# Tuning a minibinder against a CheY-like protein

The target is a CheY-like chemotaxis protein from Arcicella: MNNIPQTLIVDDEHLNRILLSRSLQSFNISYSETTDGQEAIAWIKQSTEKKIIVLLDLNMPVMDGYEFLFYLECNPEEFSDKQVEIIIVSAASQSSFDELCNLAGITLKTAAYLEKPVSKNRLQEALLLATNNFNSVL

The starting design is an 83-residue minibinder: MTLEEYLKENFGEELGQKVLDEAKKVRDKYKKEPNKYSLKELMKKFKKEIKKTQKKYGIEDDEALRAVEIAFYKMLKEVLKAR

A model of the two together, with the target as the first chain:
Amino acid sequence: MNNIPQTLIVDDEHLNRILLSRSLQSFNISYSETTDGQEAIAWIKQSTEKKIIVLLDLNMPVMDGYEFLFYLECNPEEFSDKQVEIIIVSAASQSSFDELCNLAGITLKTAAYLEKPVSKNRLQEALLLATNNFNSVL
Amino acid sequence: MTLEEYLKENFGEELGQKVLDEAKKVRDKYKKEPNKYSLKELMKKFKKEIKKTQKKYGIEDDEALRAVEIAFYKMLKEVLKAR
């Protein structure tokens, strides 16, 4: 079996976090929750986990998903002790996300893109893809 | 699509250009001394300029608010490249 690493939910809407956390619970995956990119950055920096999967919403107060990605990309040394894999979870289309990242100059690669509403099967597939990325780093 | 084209699609020719010019002005301001501020400080300063631009032009639509942010993130990236 492949153990799926610690997963971090980053979404400002309570119902979205409940739906994701119930799926993660059913997969027997360890997880934590934050409500914006700033909380997520702080959580990642304080975590003892070396491998973290982030389920990232794009529309959030304080620090949105694009700002989070920008920060992560531009501060590699702050996260050098971590392997962070990003799964986008958003109502926006992937083509829209890809275009906006290109326009902003964000080049950080994500493991998967999940358009809301997220099915349990698609979430599981994305988590496996993100997990496999940790194994291919070397 | 270019940032200019994207902004003009969101705002029309005149306002799209004004948003672009605001973002470029802020870029040019900080590009003069690109190492003066940490990234965290620059992000805070750019965030204030984003809100100022959104308010100045009465931008309230969610997609339009995002377009302003994207323009400023691009300009901030250009400041960081000057380091």

The site centres on two target helices, one carrying Tyr66, Glu67, Phe70, Tyr71 and Cys74, the other Leu100, Leu103 and Ala104. A loop bearing Asn59, Met63 and Asp64 borders them. The binder meets this surface with helices 3 and 4 and a corner of helix 1.

All structures and binding outcomes here are computed, not measured. Each mutant adds one mutation to the current lead, the best design so far, beginning with the starting sequence.

## Around the edges of the site

How does the R66G mutant bind compared with the current lead?

Result: It is predicted to bind more weakly. Arg66, on binder helix 4, forms a hydrogen bond with target Asn59 and a salt bridge with Asp64, while resting against Tyr66 and Leu100. Glycine keeps none of these contacts and may also loosen the helix.

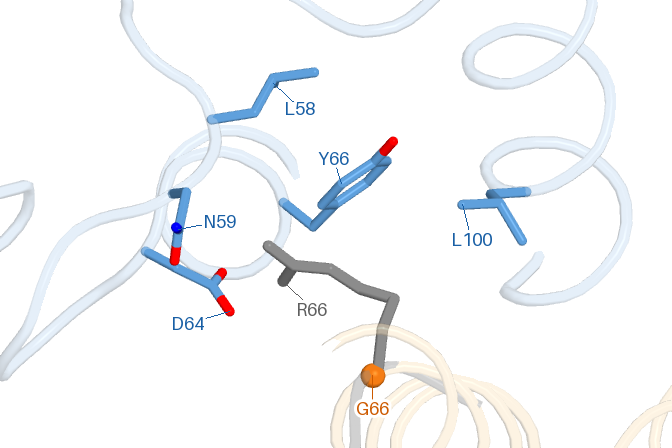
R66G near target Asn59, Asp64, Tyr66 and Leu100, with the old side chain gray, the new one orange and target residues blue. Throughout, dashed lines are the polar contacts of just the one model drawn; the text counts only contacts that most of the models share.

Is binding lower or higher after Y6I?

Result: Much lower, in the model. Tyr6, on binder helix 1, lies against target Leu100 and Leu103. The isoleucine mutant cannot be placed reliably, so its contacts offer no explanation.

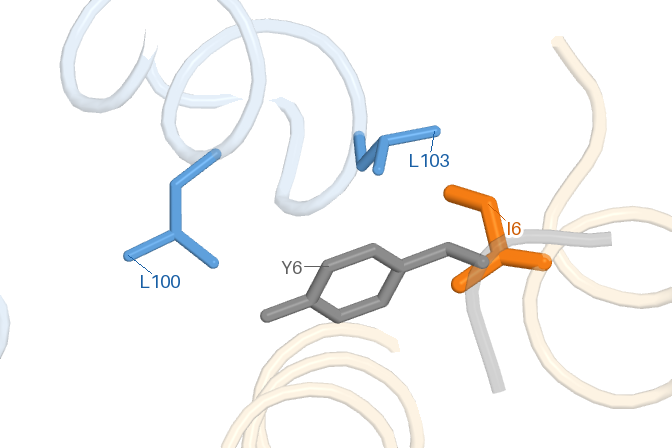
Y6I beside target Leu100 and Leu103.

Is it true that L39D would leave binding unaffected?

Result: No, binding is expected to drop. Leu39, on binder helix 3, sits against target Cys74, whereas aspartate only grazes Cys74 and Asn75. Helix 4 also loses some packing, and binder Lys40 ends up near the like charge of target Lys45. A short, charged side chain probably covers this patch poorly.

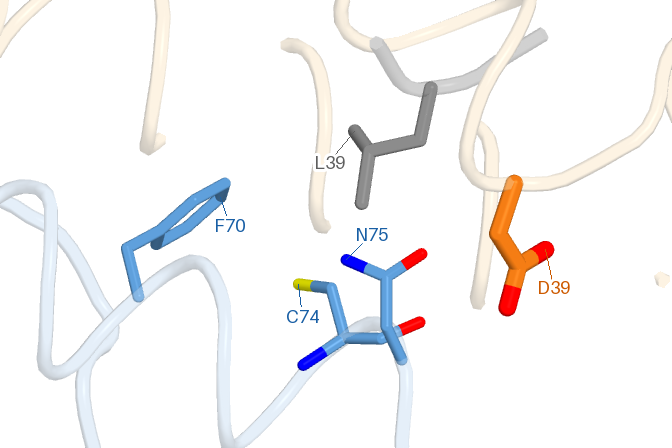
L39D beside target Phe70, Cys74 and Asn75.

Would L3F hurt how the binder sticks?

Result: Yes, it is predicted to hurt badly. Both side chains at this helix 1 position merely brush target Leu103. Elsewhere, binder Leu39 gains target Tyr71, but binder Tyr6, Arg66 and Lys74 lose their holds on target Leu100, Asn59 and Ala104, respectively. The bulky ring may shift how the helices sit.

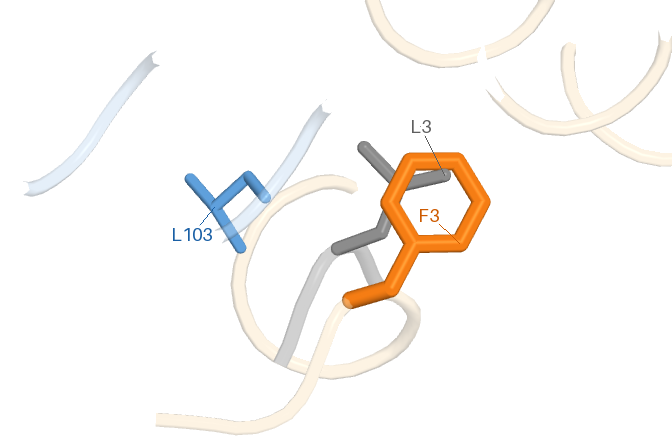
L3F near target Leu103.

Is the K74D mutant predicted to bind more strongly?

Result: No, it is predicted to bind far more weakly. Lys74, on binder helix 4, leans on target Ala104, while aspartate hardly reaches Leu103 or Ala104. The likely cost is placing a negative charge beside these nonpolar residues at the end of a target helix.

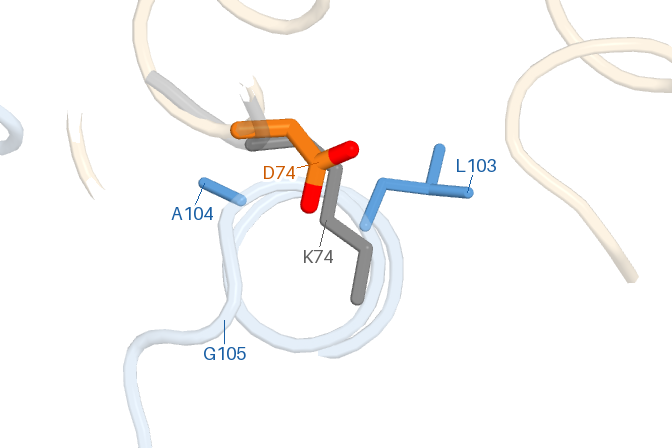
K74D near target Leu103, Ala104 and Gly105.

## The patch around target Phe70 and Tyr71

How does the K40M mutant compare with the current lead?

Result: It is predicted to bind more tightly and becomes the current lead. Lys40, on binder helix 3, has no stable partner on the target. Methionine settles against target Met63 and Tyr71, and binder Leu39 now reaches Tyr71 too. The flexible, uncharged chain seems to extend the hydrophobic interface.

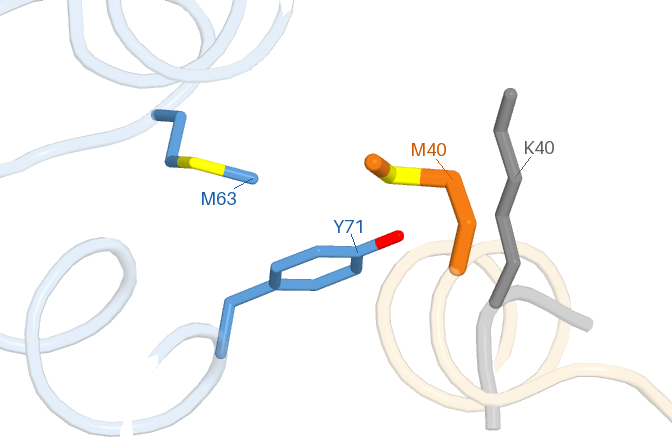
K40M beside target Met63 and Tyr71.

Does L76Y make binding lower or higher?

Result: Far lower, by prediction. Leucine and tyrosine both meet target Phe70 from helix 4. With tyrosine, however, binder Leu39 loses target Tyr71 and Cys74, and binder Met43 loses target Glu67. The larger ring may wedge helix 3 away from the surface.

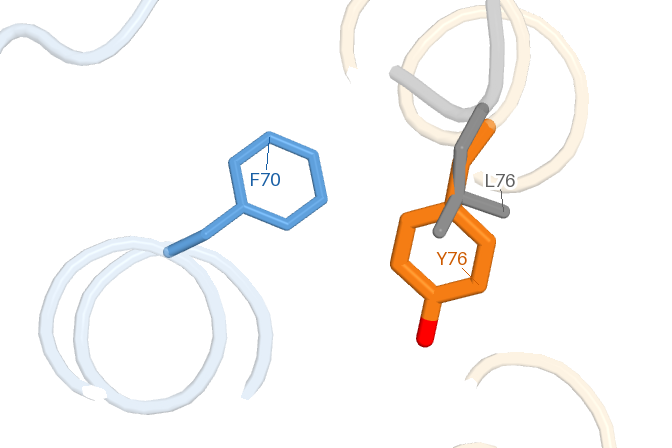
L76Y beside target Phe70.

Would L39Q leave binding unaffected?

Result: No, modelled binding drops sharply. Binder Leu39 now spans target Tyr71, Cys74 and Asn75. Glutamine keeps only Asn75, adding a hydrogen bond to it. That bond apparently cannot repay the lost nonpolar packing.

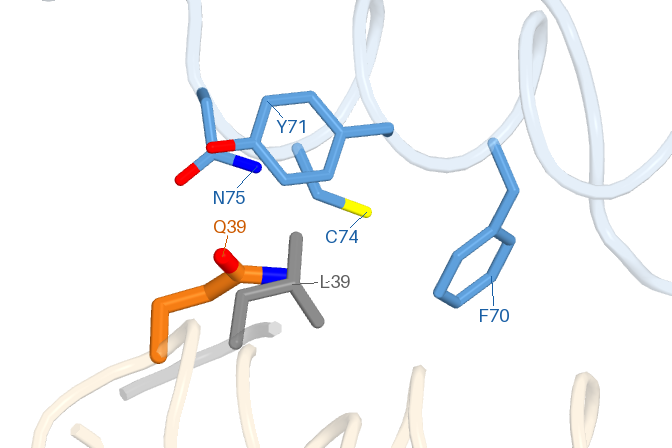
L39Q beside target Tyr71, Cys74 and Asn75.

Would L39I hurt the binder's grip?

Result: No, the model suggests no real effect. Isoleucine covers target Tyr71, Cys74 and Asn75, just as leucine does. Alongside the aspartate and glutamine mutants, this suggests that hydrophobic character matters more here than exact shape. The current lead keeps Leu39.

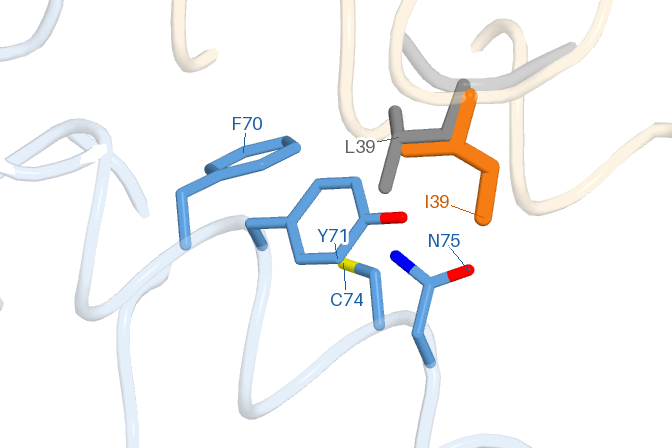
L39I beside target Tyr71, Cys74 and Asn75.

## Along binder helices 4 and 3

Does the K74A mutant bind more strongly?

Result: Yes, it is predicted to, and the mutation is carried forward. Alanine gives up lysine's packing against target Ala104 and only skims Leu103 and Ala104, much as aspartate does. Contacts alone therefore don't explain the gain. Alanine's lack of charge and its preference for helices are plausible reasons why the two replacements fare so differently.

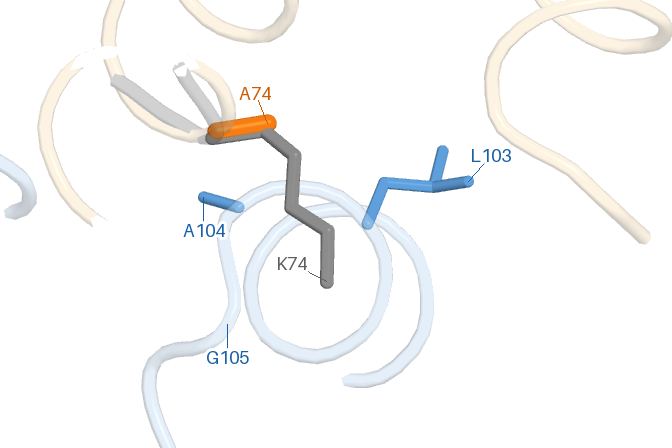
K74A near target Leu103, Ala104 and Gly105.

Is binding lower or higher after Y73L?

Result: Much higher, as computed, making this the current lead. Tyr73, on binder helix 4, hydrogen-bonds to target Glu67 and lies against Glu67, Phe70 and Ala104. Leucine gives up that bond and Ala104, nestling among target Tyr66, Glu67 and Phe70. Binder Met43 gains target Phe70, and binder Glu69 meets target Glu67 despite their like charges. The smaller side chain probably lets the surfaces close together.

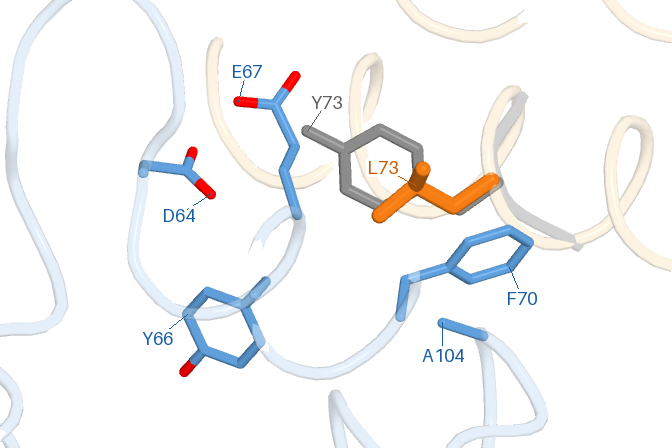
Y73L among target Tyr66, Glu67, Phe70 and Ala104.

Is it true that Q54E would leave binding unaffected?

Result: Yes, predicted binding is essentially unchanged. Neither glutamine nor glutamate engages the target from this part of helix 3, so the added charge presumably has little to act on. Gln54 stays in the binder.

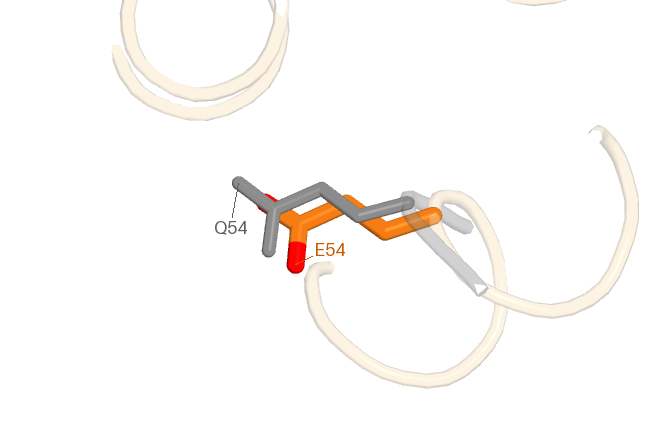
Q54E, with no target residue close enough to draw.

Would I70F hurt how the binder sticks?

Result: Yes, it is expected to hurt. Ile70, on binder helix 4, bridges target Tyr66, Leu100, Leu103 and Ala104. Phenylalanine loses Leu103, and binder Glu69 no longer rests on target Glu67. Although hydrophobic, the broad ring seems a poorer fit between the target helices.

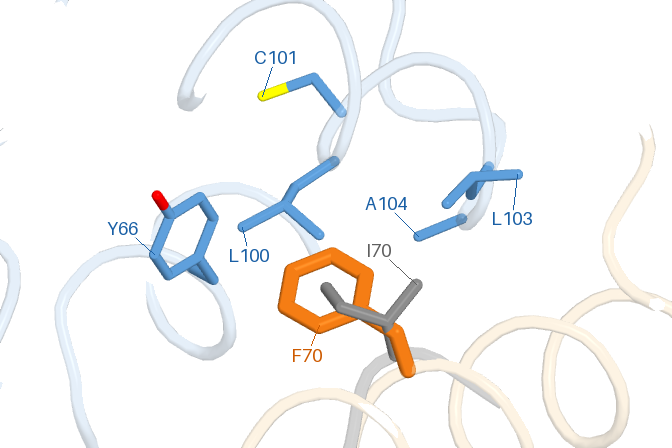
I70F among target Tyr66, Leu100, Leu103 and Ala104.

Is the K44H mutant predicted to bind more strongly?

Result: No, it appears comparable in the model. Lys44, on binder helix 3, only grazes target Gln38, and histidine makes no lasting contact. There seems little to lose here, and the lysine is retained.

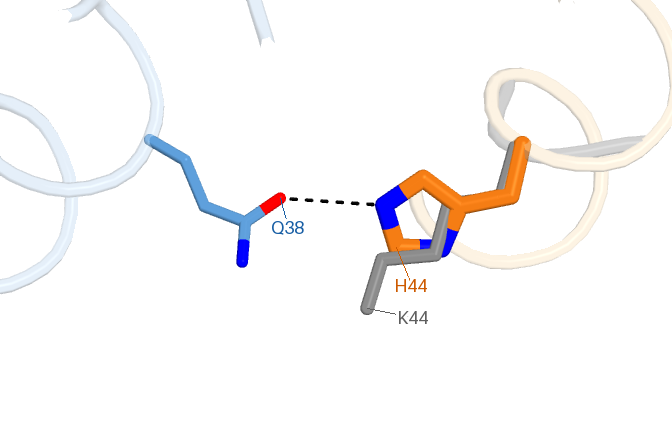
K44H near target Gln38.

How does the M43V mutant bind compared with the current lead?

Result: It is predicted to bind more weakly. Met43 stretches from binder helix 3 to target Glu67, Phe70 and Tyr71. Valine makes only glancing contact with target Met63 and Tyr71, and is probably too short to fill the gap.

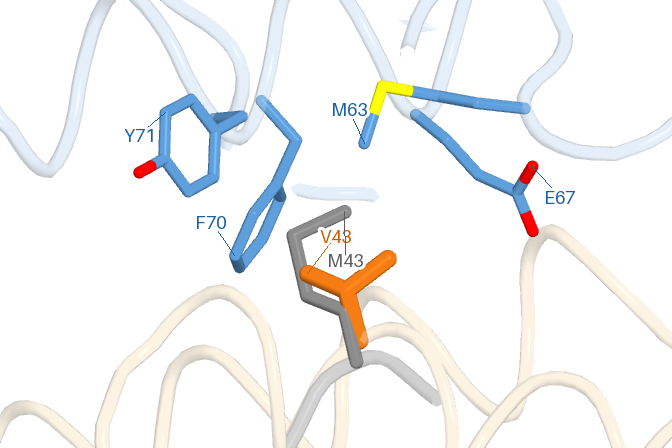
M43V near target Met63, Glu67, Phe70 and Tyr71.

## Near the ends of the binder chain

Does L80V lower or raise binding?

Result: Neither; the prediction is essentially the same. Late in helix 4, leucine and valine both reach target Phe70 and Cys74, so a shorter hydrophobic side chain seems sufficient. The current lead keeps Leu80.

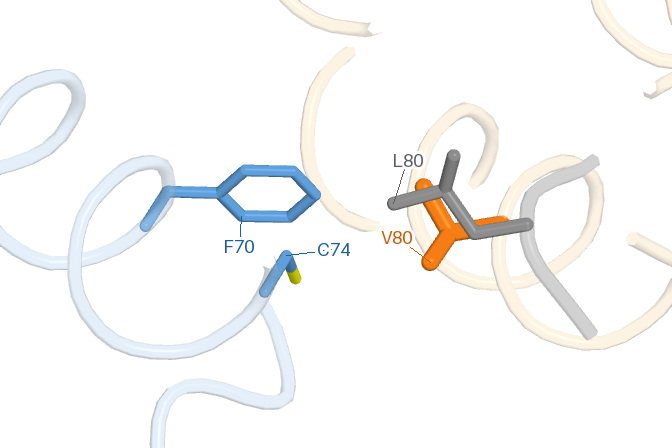
L80V beside target Phe70 and Cys74.

Would Y6M leave binding unaffected?

Result: Yes, modelled binding is about the same, and the binder keeps Tyr6. Methionine holds on to target Leu103 but loses Leu100. Meanwhile, binder Met1 meets target Glu99, and binder Arg66 gains a hydrogen bond to the backbone of target Leu58, perhaps compensating. A ring thus seems optional, and isoleucine's trouble may be its shorter, branched shape.

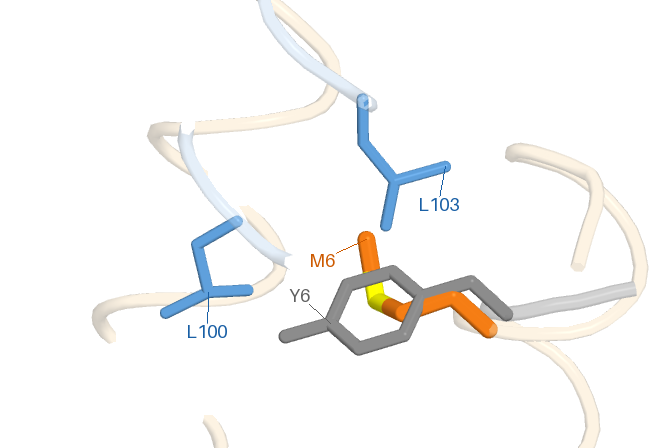
Y6M beside target Leu100 and Leu103.

## The whole interface

The best design combines K40M, Y73L and K74A, and is predicted to bind far better than the start, with a confidently modelled interface.

Its sequence is: MTLEEYLKENFGEELGQKVLDEAKKVRDKYKKEPNKYSLMELMKKFKKEIKKTQKKYGIEDDEALRAVEIAFLAMLKEVLKAR

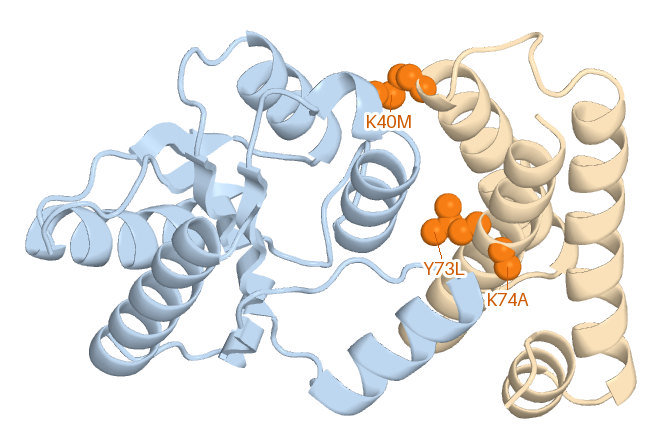
The final complex, with the target pale blue, the binder pale orange and side chains that differ from the start as orange spheres.

The predictions favor a closely fitted hydrophobic centre. On binder helix 4, Ile70, Leu73 and Leu76 cover the surface around target Tyr66, Phe70 and Leu100, and each outranks the aromatic alternative tried. On helix 3, they favor leucine or isoleucine at 39 and methionine's reach at 40 and 43, all gathered around target Tyr71.

At the rim, the favored binder keeps Arg66 for target Asn59 and Asp64, and has a small, neutral alanine at 74. Position 6 accepts tyrosine or methionine, and 80 accepts leucine or valine. Binder Lys47 and Lys77 form salt bridges with target Glu67 and Glu73, though no mutant tests their worth.

The predictions argue against aspartate at binder position 74, polar side chains at 39, shortening 43 or 66, isoleucine at 6, and bulky rings at 3, 70, 73 or 76.